User: How can a small helical binder fit a site where acidic and basic side chains mix with polar loops, all competing with water? The target is a putative chitinase from the Bacteroidota/Chlorobiota group.

Target sequence: MITKEILKSICPRTRLITVAQYVSSLNLFMANFEISTPLRIRHFIAQLAHESGSFQYVREIASGNAYEGRKDLGNVNAGDGVKFKGRGLIQITGRANYEKCSLALFGDRRLLDNPELLELPDNAVKSAAWFWQSHGLNALADKDDIRAITKRINGGYNGLVDRMAFYDIAKTSI

Starting minibinder: DEAERIYNLLYRGAFEFSRSKGGNADFADVAKELYSLLMPGVPVTKDQLAAALDALAKRFTDPDIQEVLALVKKELDAI

Predicted structure:
Amino acid sequence: MITKEILKSICPRTRLITVAQYVSSLNLFMANFEISTPLRIRHFIAQLAHESGSFQYVREIASGNAYEGRKDLGNVNAGDGVKFKGRGLIQITGRANYEKCSLALFGDRRLLDNPELLELPDNAVKSAAWFWQSHGLNALADKDDIRAITKRINGGYNGLVDRMAFYDIAKTSI
Amino acid sequence: DEAERIYNLLYRGAFEFSRSKGGNADFADVAKELYSLLMPGVPVTKDQLAAALDALAKRFTDPDIQEVLALVKKELDAI
């Protein structure tokens, strides 16, 4: 469905080889998680583009110290904030979310032992598609409701203008 | 080129603060300040970004904010 040229047009400041690494996984897992209409795909790609710094980053640069002790993230053990900092294209963050993601993707808790696995291209895409479907984002995409999608992903409206800009480009290409 | 590297670094810094989930409203305020420098058709200079990072570091003494500002500043200095 989508091509490396489509991703490059949405993310013109990212090198083609960088966006190209996700194309096969995106087409596979978008289909698997019912992200299968142009409207759903546009919203999904726009949000991923924002959350990954135009598909450039699959791990946050901060240490994760800001997440230490966060009960809402399940970071109840010392070091959890650092260990379970944001990873993947949609930035799965926190022990609780890593556990849910691991069970959903693999049927086991491997992401708790090896959180870095979320940085691999297939896992970065699969976790994003799973997150999207499991949080009901297809239904919000069907309503063309980028503000509601943003709030559900972010908990607020951080970067809404940037997400809207990616979405506007995606509408011309998808 | 240097202008594109500075733009990408500014965007990366704003992005880091914007995706800090929950908890600290100051992260959102820092993200808003950095995003305000991303104006269409107007390149950000190295000096402008450095000044913004210095001003934010004076306003926001939270050590988690200081960590990210220092990381962005270190990469800026390398450009």

Reply: It has to match the surface and give new partners to the polar groups it buries. The structures and binding effects that follow are computational estimates, which only experiments could confirm.

User: What does E16L/E67D do, in binder helices 1 and 4?

Reply: Predicted binding is weaker, so the start stays. The binder's Glu16 hydrogen-bonds to the target's Ile61 backbone, and its Glu67 to target Ser63. The variant cannot be placed reliably, but leucine's side chain cannot hydrogen-bond, and aspartate may fall short.

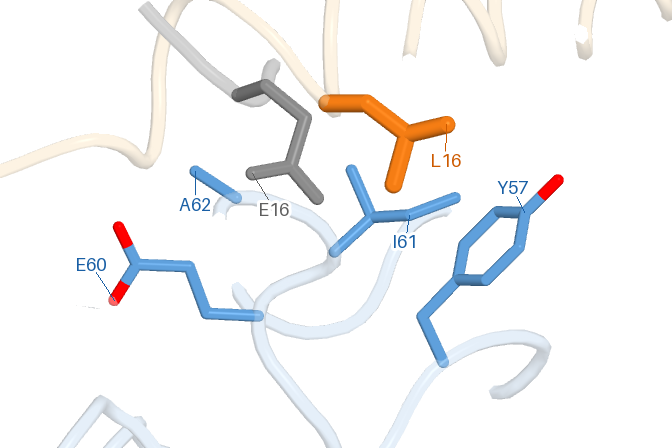
E16L, old side chain gray and new orange, with target Tyr57, Glu60, Ile61 and Ala62 in blue. Here and below, any dashes link polar atoms that lie close in one sampled model; the description keeps to bonds found in a majority of the models.

User: And A28D/L71I, in helices 2 and 4?

Reply: The calculation favors it, making it the best design so far. Both old residues only graze the target. Now Asp28 rests against target Asn158 and hydrogen-bonds to the Gly159 backbone, while binder Ile71 makes a hydrophobic contact with target Ile61. Either could help.

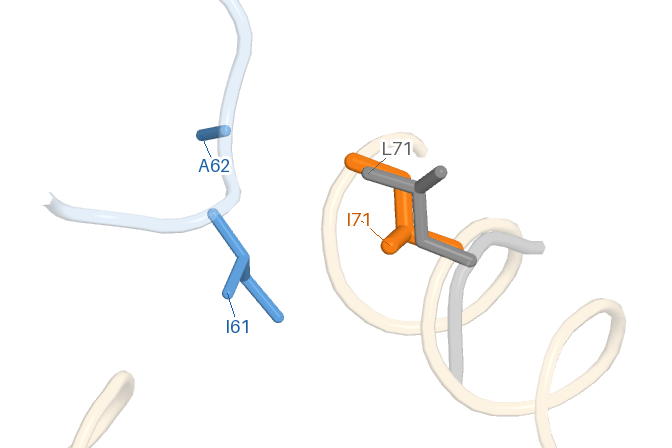
L71I beside target Ile61 and Ala62.

User: What about S18Q/R19S, where helix 1 becomes a loop?

Reply: The modelled interaction gets much weaker, with no dependable pose. Ser18 normally hydrogen-bonds to target His50, while binder Arg19 forms a salt bridge with target Glu60 and a hydrogen bond with Gln91. Serine lacks arginine's reach and charge, which may contribute.

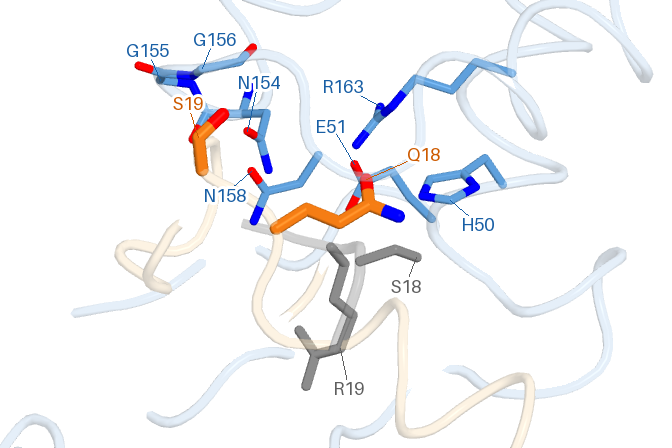
S18Q/R19S laid onto the earlier pose, near target His50, Glu51 and Asn158.

User: How does F15R/E16Y fare in helix 1?

Reply: It is disfavored by the calculation. Arg15 gains a salt bridge to target Glu51 but gives up phenylalanine's packing against Ser52, Gly53 and Tyr57. Binder Tyr16 reaches target Ala62 but loses the Ile61 backbone bond. The gains apparently fail to cover the losses.

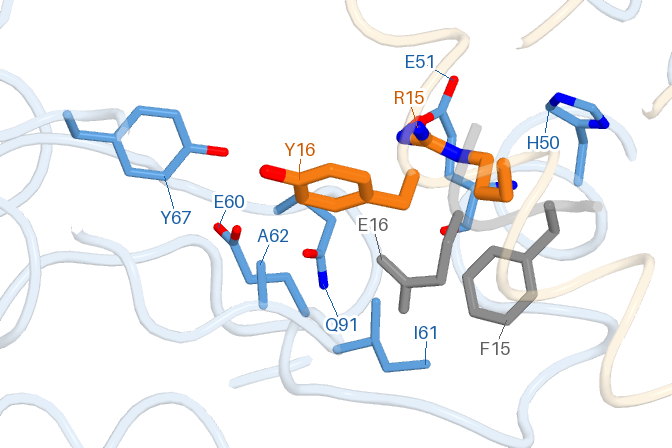
F15R/E16Y with target Glu51, Glu60, Ile61 and Ala62.

User: And S20A/E67M, in the loop and helix 4?

Reply: Predicted binding weakens. Ala20 gains backbone hydrogen bonds to target Asn154 and Asn158, but nonpolar Met67 loses glutamate's bonds to target Ser63, plausibly the greater cost.

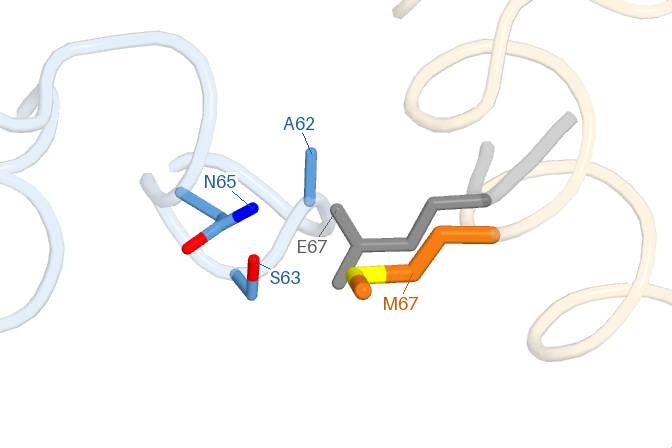
E67M near target Ala62, Ser63 and Asn65.

User: What follows from G23N/Y35T, in the loop and helix 2?

Reply: The calculation disfavors it. Gly23 bonds backbone to backbone with target Asn154, whereas asparagine only brushes that loop, perhaps because it allows fewer backbone shapes. Binder Thr35 loses tyrosine's light touch on target His50 and Asp162.

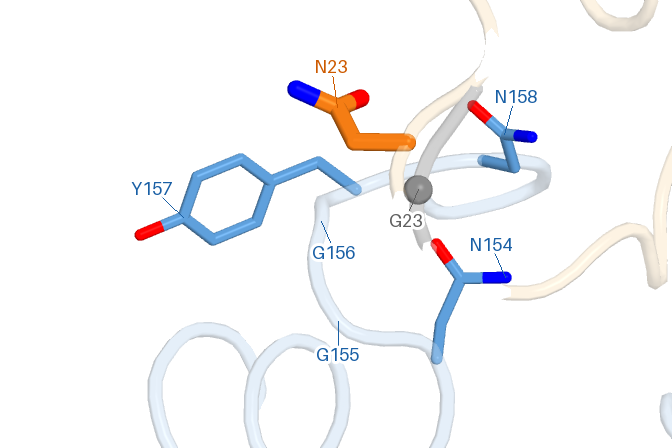
G23N along the target loop from Asn154 to Asn158.

User: Suppose the pair is S18L/G23L?

Reply: Predicted binding is far weaker, and the binder's placement is uncertain. Leucine cannot reproduce Ser18's side-chain bond to target His50, and replacing the binder's Gly23 may disturb its link to target Asn154.

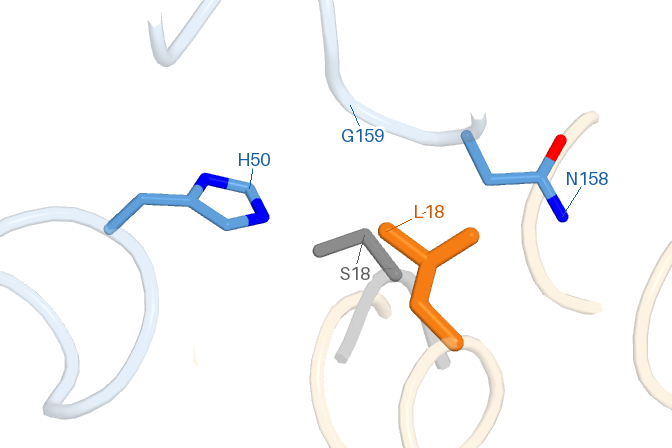
S18L with target His50, Asn158 and Gly159.

User: What about Y7W/S20G, in helix 1 and the loop?

Reply: The modelled interaction gets stronger, and both mutations carry forward. Trp7 lies against target Arg13, as tyrosine does. Where serine makes little contact, Gly20 forms backbone hydrogen bonds to target Glu51 and Asn154, and binder Ser18 gains one to target Arg163. Glycine may let the loop settle closer, though the larger ring could contribute too.

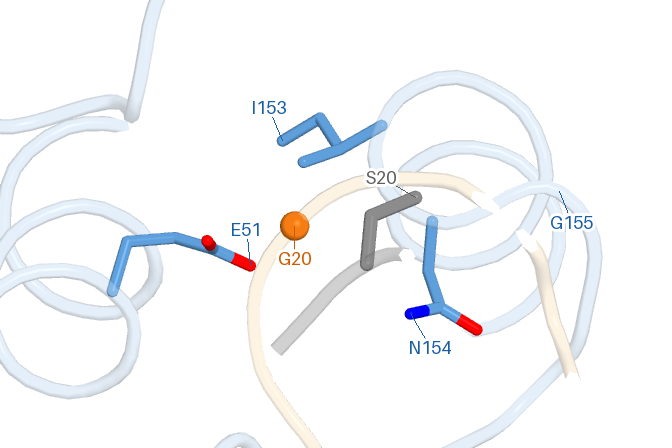
S20G near target Glu51, Ile153 and Asn154.

User: And R12A/G20E, in the same two segments?

Reply: It is heavily disfavored by the calculation, which finds no reliable pose. Alanine removes the long Arg12 side chain, which lies on target Tyr57 and Ile61 and bonds to the Arg59 backbone. Binder Glu20 may crowd the loop or repel target Glu51.

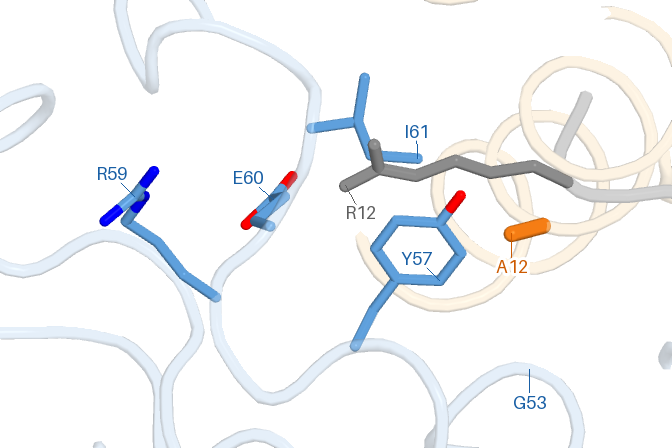
R12A with target Tyr57, Arg59 and Ile61.

User: How does S18L/G23Q compare?

Reply: Predicted binding is much weaker. No trustworthy structure emerges, but both larger side chains may disrupt close contacts: Ser18's with target His50, Asn158 and Arg163, and binder Gly23's with target Asn154.

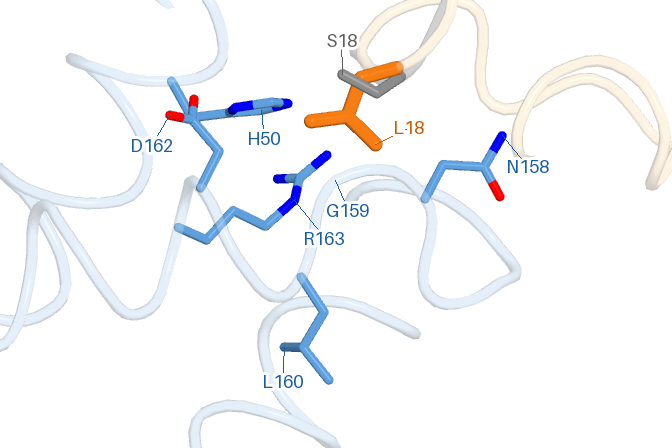
S18L laid onto the earlier pose, near target His50, Asn158 and Arg163.

User: What does R12K/S18R do?

Reply: The modelled interaction weakens greatly. Lys12 keeps the packing on target Tyr57 and Ile61 but misses the Arg59 backbone. Binder Arg18 gains a salt bridge to target Asp162, yet serine's hydrogen bonds vanish and binder Tyr35 loses its own hold on that aspartate. The new charge pair seems poor compensation.

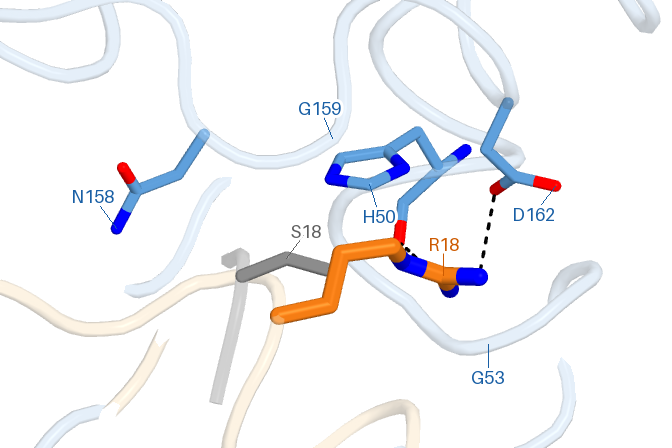
S18R with target His50, Gly159 and Asp162.

User: And E16F/S18A?

Reply: The calculation strongly disfavors it, and the pose shifts. Phe16 packs against target Ile61 without bonding to its backbone, and binder Ala18 loses the bonds to target His50 and Arg163. Small size alone may not suffice at position 18.

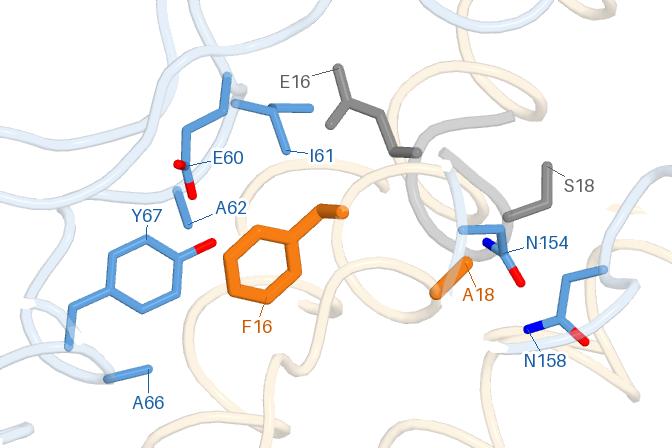
E16F/S18A with target Glu60, Ile61, Asn154 and Asn158.

User: What about F17V/K21Q, in helix 1 and the loop?

Reply: Predicted binding is far weaker. Val17 loses a marginal contact, and Gln21 trades packing on target Thr93 for a backbone bond to Asn158. The damage may be indirect, since binder Ser18 loses its backbone bonds to target His50 and Arg163.

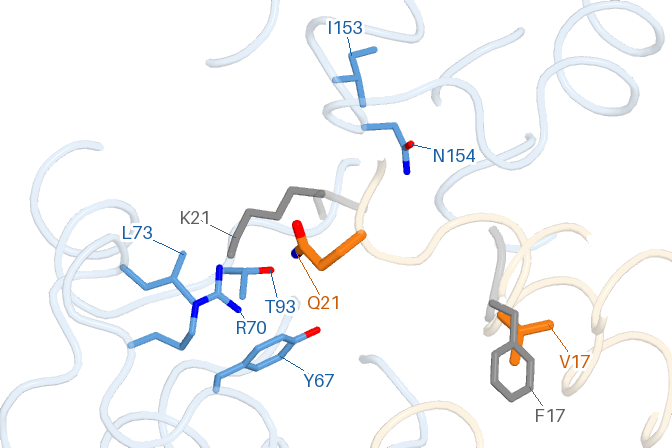
F17V/K21Q with target Tyr67, Thr93 and Asn154.

User: How about R19D/V72F, in the loop and helix 4?

Reply: The modelled interaction gets much weaker. Asp19 forfeits the bonds to target Glu60 and Gln91 and brings negative charge near Glu51, while binder Ser18 loses contacts too. That probably outweighs Phe72's new packing on target Ile61.

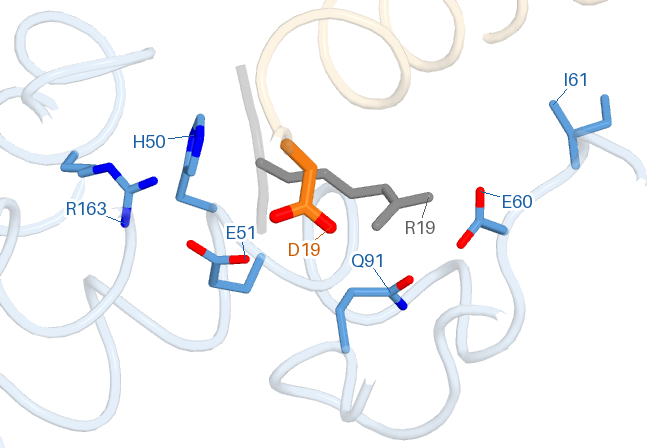
R19D among target Glu51, Glu60 and Gln91.

User: And F15Y/F27K, in helices 1 and 2?

Reply: Predicted binding is stronger, giving a new best design so far. Tyr15 keeps the ring's contacts, extends them to target His50 and Glu51, and hydrogen-bonds to the Glu51 backbone. Binder position 27 only grazes target Asn158 either way, so the added hydroxyl is the likelier cause, though it is not tested alone.

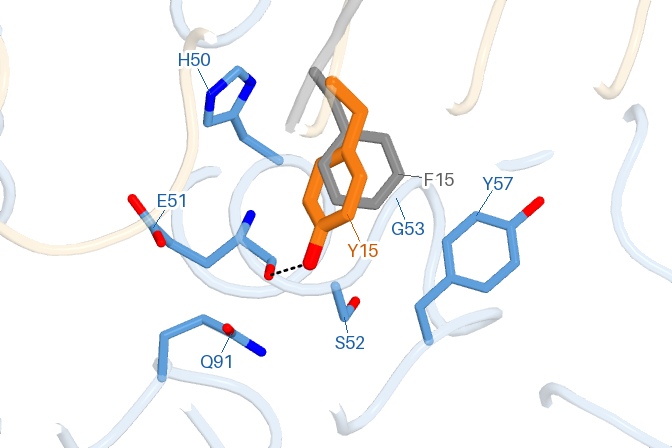
F15Y with target His50, Glu51, Ser52 and Tyr57.

User: What happens with F17Y/R19K?

Reply: This variant is disfavored by the calculation. Lys19 retains arginine's contacts with target Glu60 and Gln91, but binder Tyr17 loses a backbone bond to target Asn158, and binder Glu16 sits near the like charge of target Glu60. The contacts leave unclear which mutation is responsible.

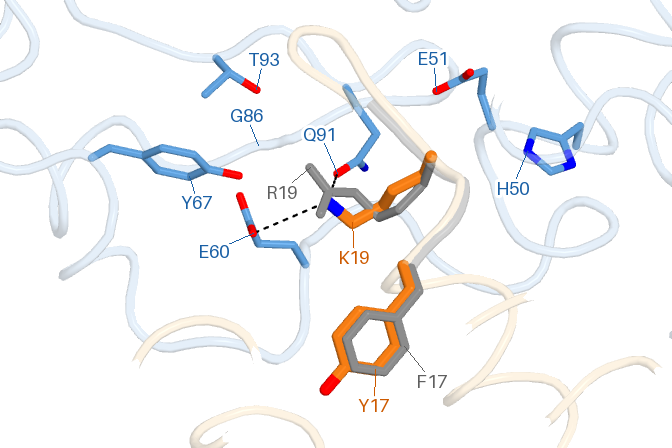
F17Y/R19K with target Glu51, Glu60 and Gln91.

User: And Y15F/S18E?

Reply: The modelled interaction is far weaker. Phe15 loses the bond to target Glu51 and much of its packing. Binder Glu18 bonds to target Asn158 and Gly159 instead of His50 and Arg163, suggesting that the longer, charged side chain cannot sit where serine does.

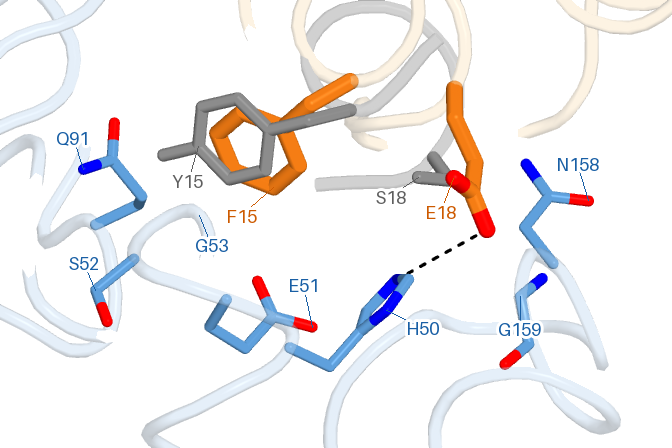
Y15F/S18E with target His50, Glu51, Asn158 and Gly159.

User: What does W7Y/G20S give?

Reply: Much weaker predicted binding. Tyr7 still meets target Arg13, but binder Ser20 bonds to target Asn158 in place of Glu51, and binder Phe17 and Ser18 lose backbone bonds. A new salt bridge from binder Lys21 to target Glu51 apparently cannot compensate. Both positions revert together, so their effects remain entangled.

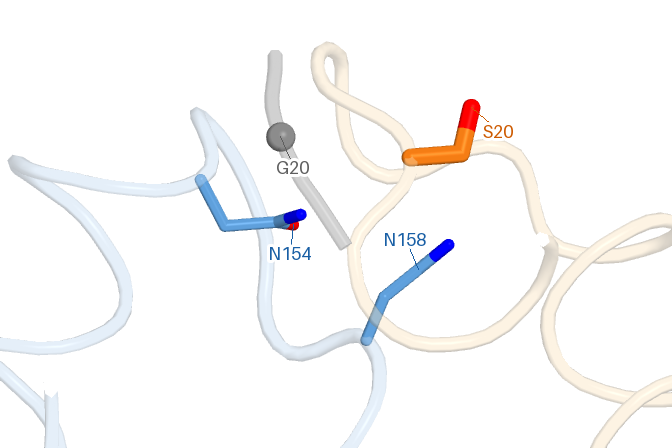
G20S, with the old binder laid onto the new pose, near target Asn154 and Asn158.

User: Which design is best overall?

Reply: The one carrying Y7W/F15Y/S20G/F27K/A28D/L71I. Its predicted binding is far stronger than the start's, and its interface is modelled with confidence.

Its sequence: DEAERIWNLLYRGAYEFSRGKGGNADKDDVAKELYSLLMPGVPVTKDQLAAALDALAKRFTDPDIQEVLAIVKKELDAI

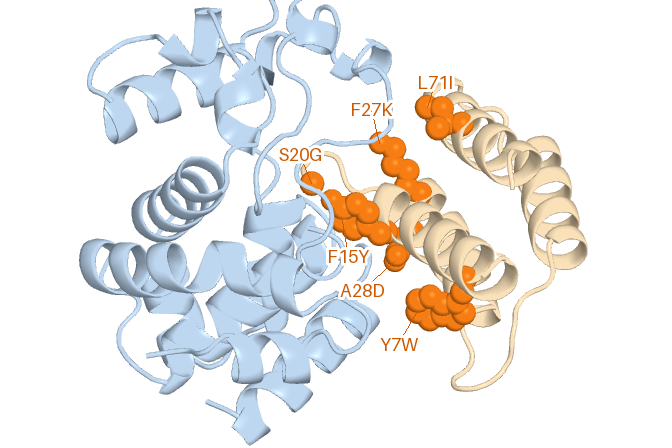
The final complex, target pale blue and binder pale orange, with side chains that differ from the start as orange spheres.

User: What does this target want from a binder?

Reply: The predictions favor an interface built on helix 1 and its following loop. Aromatic residues supply packing: Trp7 on target Arg13, Tyr11 on target Gly53 and Ser54, and Tyr15 with its hydroxyl toward the target's Glu51 backbone. Long charged side chains reach polar partners: Arg12 and Glu16 bond to the target's backbone, and Arg19 pairs with target Glu60.

Where the backbones meet, the calculation prefers a small hydroxyl-bearing Ser18 and glycines at binder positions 20 and 23. Support comes from Asp28 at target Gly159, Glu67 at target Ser63, and hydrophobic Ile71 on target Ile61.

The predictions argue against replacing Ser18, enlarging those glycines, putting an acid at 19, or removing the glutamates at 16 and 67, even for a new salt bridge or extra packing. Because the mutations come in pairs, each single-position preference remains an inference.